Minibinder substitutions against a Xanthomonas group 1 truncated hemoglobin

The starting design is a 63-residue minibinder that lies across a Xanthomonas group 1 truncated hemoglobin. All structures here are modeled, so every effect on binding is a prediction, not a measurement.

Target: MNRWLRGCLMCMLCLLGACATTRTQPTLYDELGGQAGIEALVETMLSRIADDQRIVDKFARVNIVMLNARLVQKFCHVADGPCPDTAKSMQQAHQHLAIREGDFNALVEDLNWAMDQQKIPRRTQNRLLARLAAMHGEIVNH

Starting design: QDREKYKEQAEGVVEEFKKEFGVDDVELKYDEENGSFYFVVNKDGYEYYFSLDPLAQIFSLAQ

Here is the predicted structure of the unmutated complex.
């Protein structure tokens, strides 16, 4: 019995190996719930921003439908999802420090709230934030 | 109050950044003028500054 079971396990291991060797570990995209999860996250975040008096005025002239679509695509790409990089639309320099005051904290709070509503684990939330931070690194010589 | 809340998150973000990009010389800092955290990666004689306001590019996507 045990000998046959171990022989079957070796054969099953080959089948499992094919599934388990699909490139890398589960992607951040998978952890966010794939396309549907990212779409829900972005919609939830933008709905929260619409009710946030601290920052809603910053979005007064924004095409929300376009912003929604671009955020979904950006988050998908950043999370290693099957989405092309649209970084050229993000090449615009935003050196205006007014965005960095309380506006940054309010934006982070609204994203965090949306991630909590989608029941995204804290570690997964921090993975997304770390990748977003990496996109805006600055180099300063010693 | 708000600084302490953001500090805890900033520490968690730094930990995930270290794992993701394989760096270990990371210093978490606070910008008193802007009221926000940032971190510095020291590598190969250069300082790399990263903001913990990852949503800044959301405004650029709306442009």
């Amino acid at each position: 019995m045990n000998r046959w079971l171990r022989g079957c396990l070796m054969c099953m291991l080959c089948l499992l190996g094919a599934c388990a060797t699909t490139r890398t570990q589960p992607t951040l995209y998978d952890e966010l719930g794939g396309q549907a999860g990212i779409e829900a996250l972005v919609e939830t975040m933008l709905s929260r921003i619409a009710d946030d008096q601290r920052i809603v005025d910053k979005f007064a002239r924004v095409n929300i439908v376009m912003l929604n679509a671009r955020l979904v695509q950006k988050f998908c790409h950043v999370a290693d999802g099957p989405c092309p990089d649209t970084a050229k639309s993000m090449q615009q320099a935003h050196q205006h420090l007014a965005i960095r005051e309380g506006d940054f904290n309010a934006l982070v709070e609204d994203l965090n709230w949306a991630m909590d509503q989608q029941k995204i684990p804290r570690r997964t939330q921090n993975r997304l934030l770390a990748r977003l931070a990496a996109m805006h690194g600055e180099i300063v010589n010693h | 109050q708000d600084r302490e809340k953001y500090k805890e998150q900033a520490e968690g973000v730094v930990e995930e950044f270290k794992k993701e990009f394989g760096v270990d010389d990371v210093e978490l800092k606070y910008d008193e003028e802007n009221g926000s955290f940032y971190f510095v990666v020291n590598k190969d004689g250069y300082e790399y500054y990263f903001s913990l306001d990852p949503l800044a590019q959301i405004f650029s996507l709306a442009q």

The binder's first helix runs along the target's N105–N112 and R123–A134 stretches, mixing salt bridges with nonpolar packing. Its strand at 46–50 pairs with the backbone of target E138 and V140. Its second helix reaches a hydrophobic patch formed by target M45, F59, L67 and L71. This sequence is the first working design, and each mutant is made from and compared with the working design of the moment.

Mutant 1. Y46F removes the hydroxyl from a binder strand residue that rests on target N141. Set against the working design, its predicted binding is indistinguishable. F46 still meets N141 and adds target I139, so the hydroxyl seems dispensable. Y46 stays.

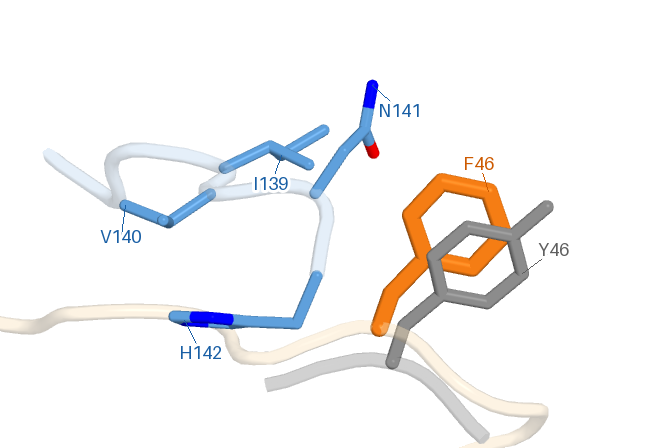
Y46F beside target I139, V140, N141 and H142, with the old side chain gray, the new one orange and target residues blue. These views use one predicted model apiece and draw its polar contacts as dashes; some don't hold up in repeat predictions, and the text doesn't count them.

Mutant 2. Y49H changes a binder strand residue that pairs with the backbone of target E138 and packs against V140. With it, the binder is predicted to bind more avidly. H49 makes the same contacts, while elsewhere binder L61 gains target K88 and binder I58 loses target M45 and F59. The smaller ring may suit the strand edge, but the contacts give no clear explanation. This becomes the working design.

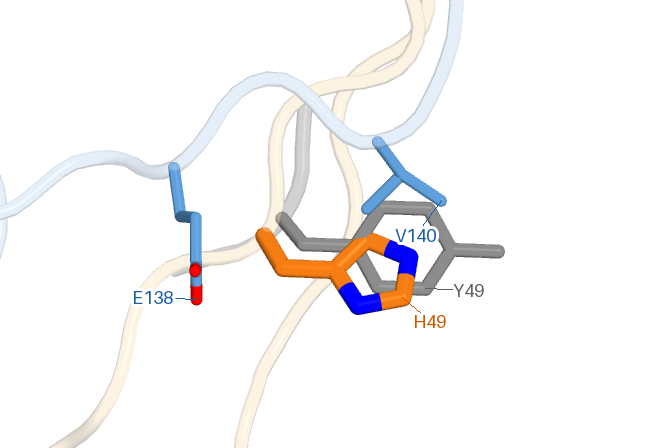
Y49H beside target E138 and V140.

Mutant 3. H49M puts a flexible, nonpolar side chain at the same site, next to target E138 and V140. With it in place, the modeled target is engaged about as well as by the working design. M49 preserves the pairing and packing, suggesting that histidine's particular chemistry is not required. H49 stays.

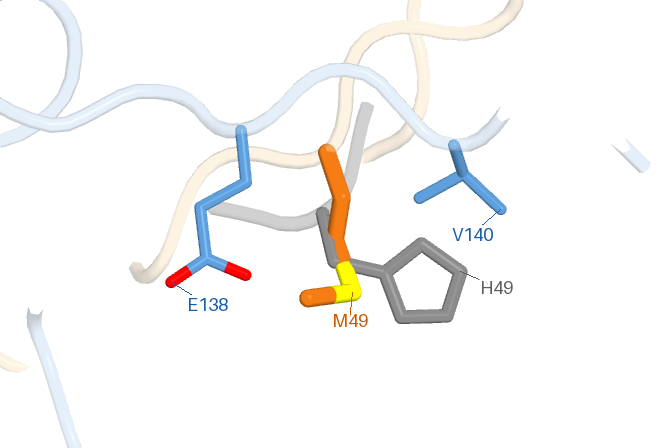
H49M beside target E138 and V140.

Mutant 4. E20S replaces a first-helix glutamate that forms a salt bridge with target R131. The predicted outcome for binding is essentially no change. S20 hardly reaches R131, so this bridge apparently adds little, as is common for charge pairs open to water. E20 stays.

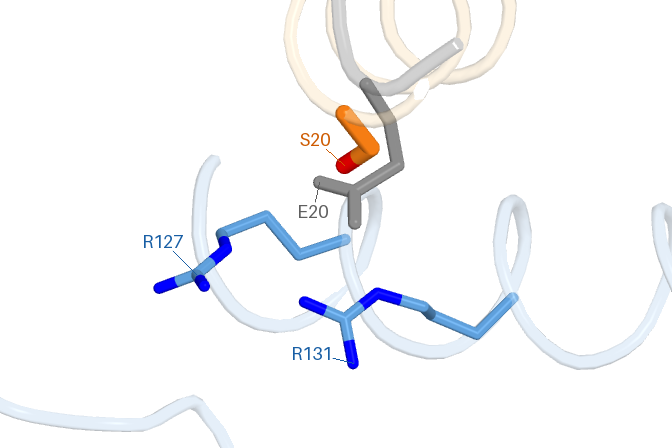
E20S beside target R127 and R131.

Mutant 5. F39Y, S51A and Q57M come together. Binder F39 lies on target A133, S51 only grazes it, and Q57 lies on target H136. The substitutions leave predicted affinity about where it was. Y39 keeps A133, A51 pairs with the H136 backbone, and M57 reaches target F75, L132 and M135. Losses elsewhere, including binder L55 against target L111, may offset the new packing. None is kept.

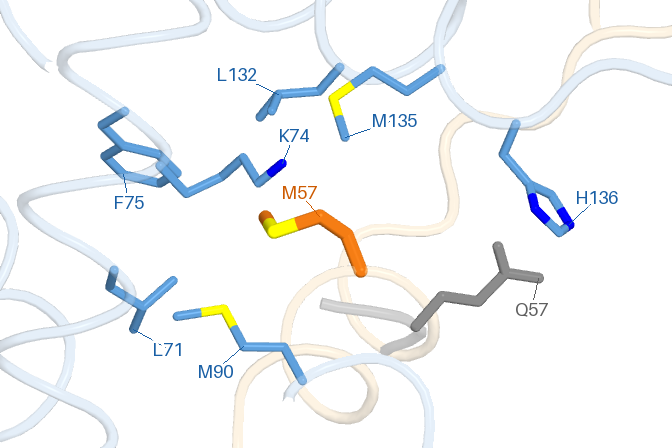
Q57M among target L71, K74, F75, M90, L132, M135 and H136.

Mutant 6. The substitutions are F21Y, N34K and F59L. Binder F21 touches target A134, N34 skims target E101 and G102, and binder F59 sits among target M45, I49, F59, L67, L71, L97 and L107. Against the working design, predicted binding is superior. Y21 keeps A134, K34 rests on target F104, and L59 contacts target F59, L97 and I99. Binder P54 also gains target V108, and binder I58 regains target M45. The smaller leucine may let its neighbors settle, though no substitution can be credited alone. All three carry forward.

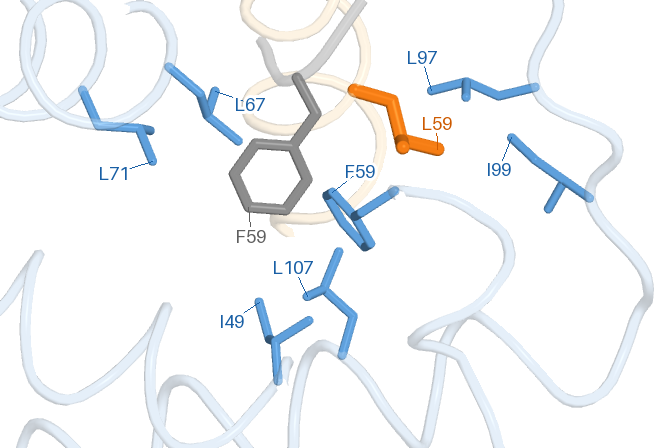
F59L among target I49, F59, L67, L71, L97, I99 and L107.

Mutant 7. Y6R, F50Y and S51E are combined. Binder Y6 packs against target N105 and E109 and hydrogen-bonds to E109, F50 covers target A133, A134 and G137, and S51 grazes A133. With these, the binder is expected to bind far more avidly. R6 forms a salt bridge with E109 and a hydrogen bond to N105, while Y50 and E51 contact much what their predecessors did. Binder S36, E47 and D53 gain contacts with target F104, N141 and N105, respectively. Arginine's match to the acidic E109 is a plausible cause, but it is not tested alone. All three enter the working design.

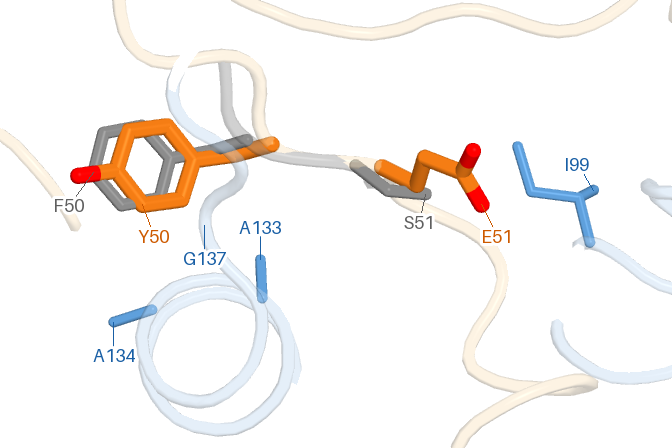
F50Y and S51E near target I99, A133, A134 and G137.

Mutant 8. This mutant carries V13F, I58L and Q63L. Binder V13 nestles against target N126, L129 and A130, I58 against target M45, F59, L71 and L107, and Q63 has a backbone hydrogen bond with target R70. With these in place, the target is predicted to be engaged far worse. The model finds no reliable placement for the binder, so new contacts cannot be read. A phenyl ring may not fit the space valine fills, but the other substitutions could contribute. None is kept.

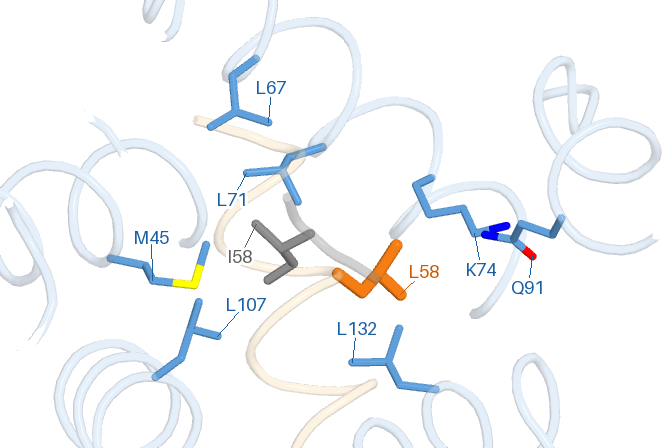
I58L, overlaid on the earlier design's pose, among target M45, L67, L71, K74, Q91, L107 and L132.

Mutant 9. R6Y, H49Y and L59Y put tyrosines where the binder meets target N105 and E109, E138 and V140, and K58 and F59, respectively. The predicted outcome is a steep decline in binding. Y6 hydrogen-bonds to E109 but cannot form a salt bridge, and Y59 adds target L97. Binder Y49 and E47 lose their backbone pairing with target E138 and V140. The lost charge pair and loosened strand are both likely costs. The working design stands.

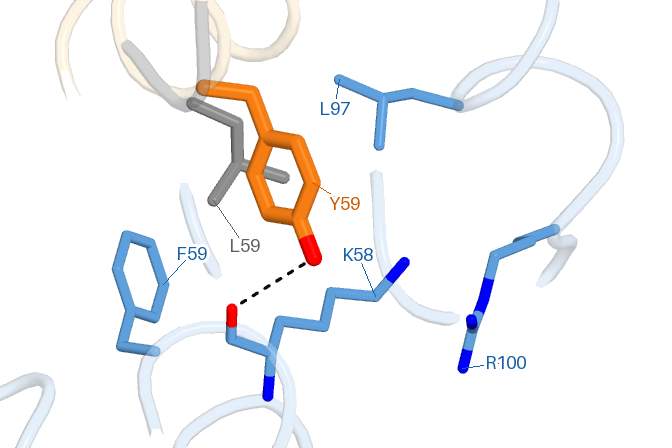
L59Y beside target K58, F59, L97 and R100.

Mutant 10. R6A, Q57D and L59P alter the binder's contacts with target N105 and E109, H136, and K58 and F59, respectively. Together they sharply decrease predicted affinity. D57 hydrogen-bonds to H136, but A6 scarcely reaches N105 and P59 only brushes target R70. The binder shifts, and its D53 loses contacts with target N105 and L107. Proline, which lacks a backbone NH, may distort the second helix and compound the loss of the salt bridge. The mutant is dropped.

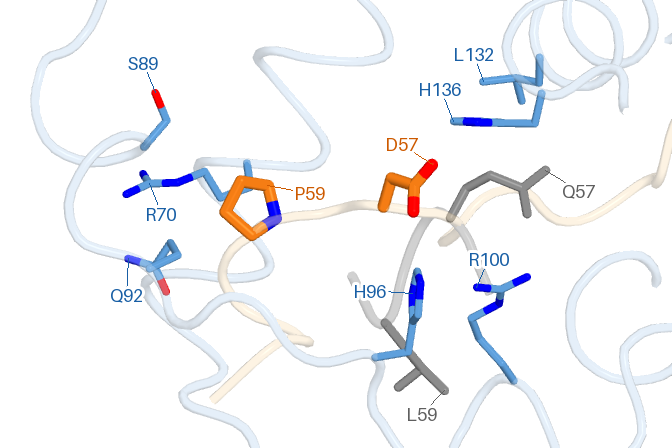
Q57D and L59P near target R70, S89, Q92, H96, R100, L132 and H136.

Mutant 11. E16D shortens a first-helix side chain that lies along target R123, N126 and R127 and forms a salt bridge with R123. Set against the working design, its predicted binding is far inferior. No trustworthy bound arrangement emerges. Since the charge is unchanged, the likely causes are aspartate's shorter reach and poorer fit to a helix. E16 stays.

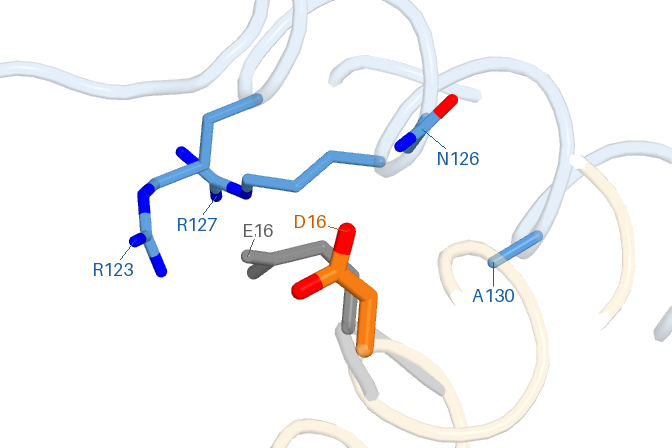
E16D beside target R123, N126, R127 and A130.

Mutant 12. The substitutions are R6Y, Q9F and H49D. Binder R6 pairs with target E109, Q9 hydrogen-bonds to target N112 and touches L129, and H49 adjoins target E138 and V140. With these, the binder is expected to bind much less avidly. Y6 again gives up the salt bridge, although binder K5 forms one with E109. F9 gains target V108 but loses the N112 bond. D49 keeps the strand pairing while placing a negative charge near E138. Any of these could hurt, and none is kept.

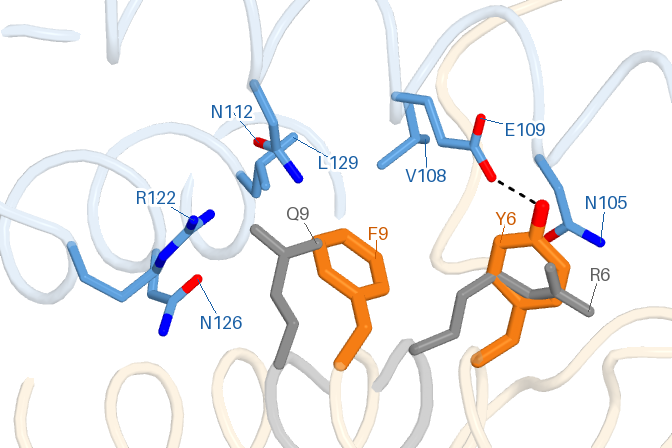
Q9F and R6Y near target N105, V108, E109, N112, R122, N126 and L129.

Mutant 13. H49R and Y50V change the binder strand where it pairs with target E138 and covers A133, A134 and G137, and Q63Y changes the terminal residue bonded to target R70. With these in place, the modeled target is engaged far worse. R49 loses the pairing, V50 retains only A133, and Y63 moves to target K58 and V62. Binder R6 also loses its salt bridge. The strand's weakened hold probably outweighs the new terminal contacts. The working design stands.

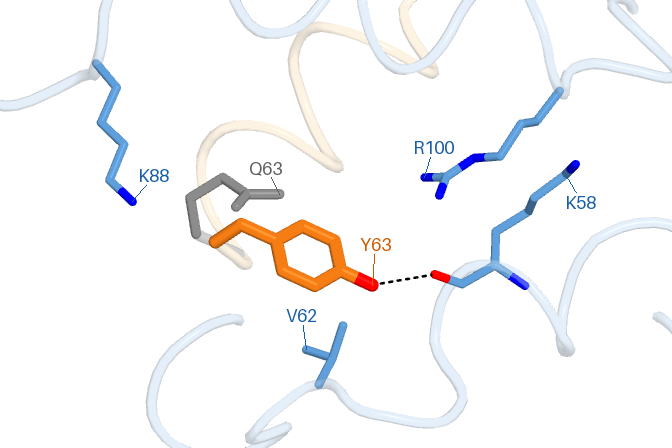
Q63Y near target K58, V62, K88 and R100.

Mutant 14. K34N, E47K and I58L come together. Binder K34 rests on target F104, E47 makes backbone hydrogen bonds with target V140 and N141, and I58 sits in the hydrophobic patch. The predicted outcome is a large decline. N34 keeps F104, but K47 loses the N141 bond and L58 loses target F59. Binder D53 also slips from target N105 and L107. Leucine's different branching may fit the patch less well, though the charge reversal at 47 is another candidate. None carries forward.

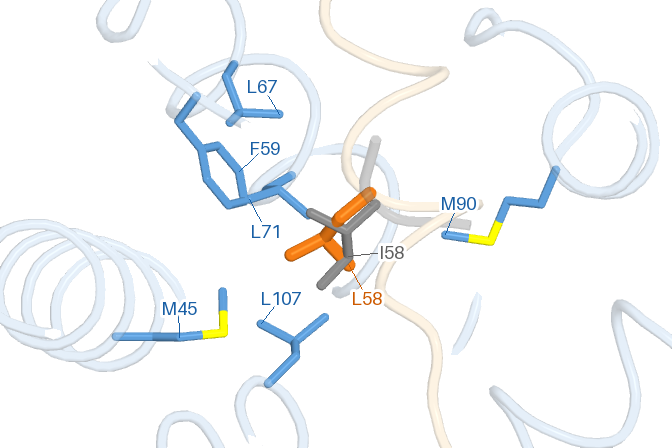
I58L among target M45, F59, L67, L71, M90 and L107.

Mutant 15. This mutant carries Y46E, D53T and A62E. Binder Y46 touches target I139 and A62 touches target V62, while D53 lies against target F104 and hydrogen-bonds to the backbone of N105, L107 and V108. The substitutions greatly decrease predicted affinity. The binder shifts, with E46 making little contact, E62 bonding to target H96, and T53 left only packing on V108. Aspartate probably caps the start of this target helix by accepting bonds from its free NH groups, a role threonine does not take over here. The mutant is dropped.

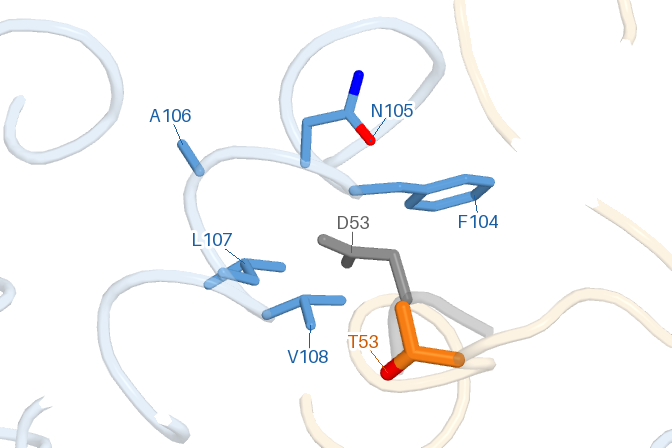
D53T beside target F104, N105, A106, L107 and V108.

Mutant 16. V13L adds one carbon to the first-helix residue lying against target N126, L129 and A130. Against the working design, predicted binding is far inferior. As in the mutant containing V13F, the model cannot place the binder with confidence. The two helices probably sit too close here for a larger side chain. V13 stays.

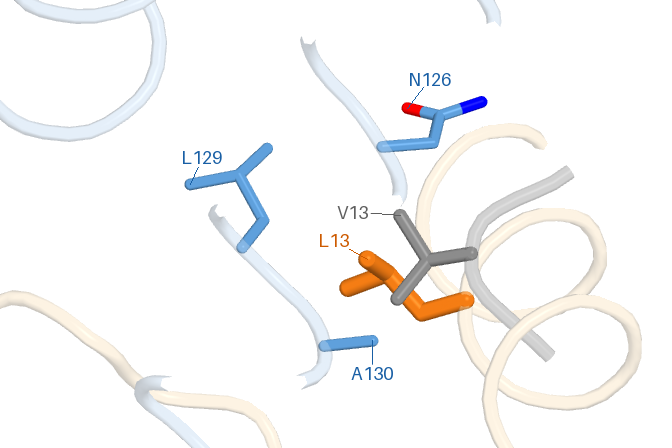
V13L beside target N126, L129 and A130.

Mutant 17. The substitutions are F17I, E20D and Q63S. Binder F17 covers target A130 and A134, E20 pairs with target R131, and Q63 bonds to target R70. With these, the binder is predicted to bind less avidly. D20 and S63 preserve their interactions, whereas I17 loses A134. Since position 20 tolerates serine, reduced coverage at 17 is the likeliest cause, though it is not isolated. None is kept.

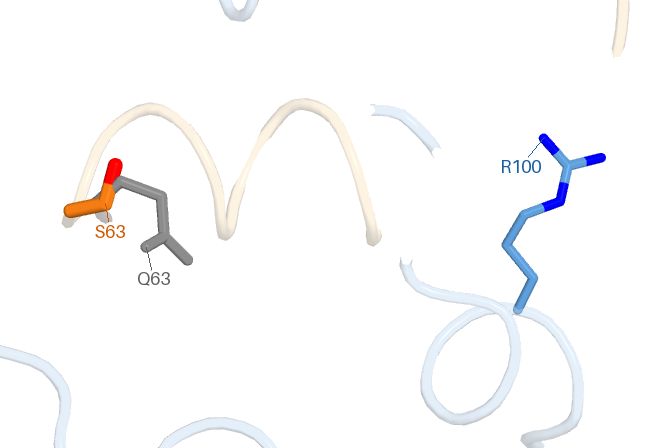
Q63S near target R100.

The best design overall is mutant 7, which carries Y6R, F21Y, N34K, Y49H, F50Y, S51E and F59L. It is predicted to bind far better than the starting design, and its interface is modeled with confidence.

Final design: QDREKRKEQAEGVVEEFKKEYGVDDVELKYDEEKGSFYFVVNKDGYEYHYELDPLAQILSLAQ

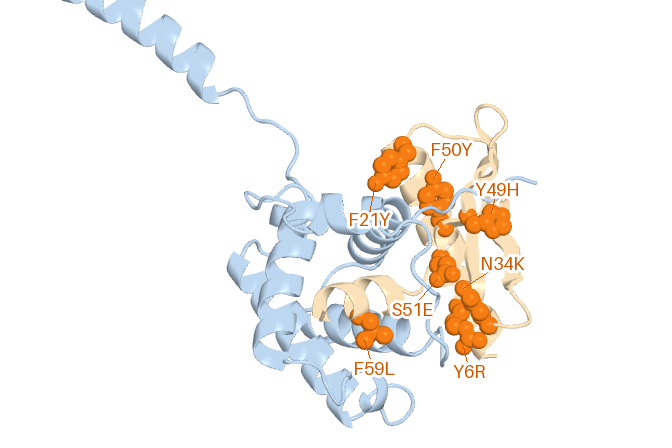
The final complex, with the target pale blue, the binder pale orange and side chains that differ from the start as orange spheres.

For this target, the predictions favor a closely fitted first helix in the binder. The clearest evidence, from single substitutions, supports a small valine at 13 against target L129 and A130, and a full-length glutamate at 16 reaching target R123. Larger residues at 13 and aspartate at 16 are best avoided, whereas the charge at 20 is optional. On the binder's strand, histidine at 49 is favored over tyrosine, methionine does about as well, and either aromatic residue tried at 46 serves.

The remaining preferences rest on combined substitutions and are less certain. The predictions favor binder arginine at 6 facing target E109, aromatic rings at 17 and 50 over the small residues around target A134, and intact backbone pairing with target E138 and V140. They also favor binder aspartate at 53 against the backbone of target N105–V108, with isoleucine at 58 and leucine at 59 on the hydrophobic patch. Proline in the second helix, charged residues at 49, and new contacts gained at the expense of these anchors all accompany weaker predicted binding.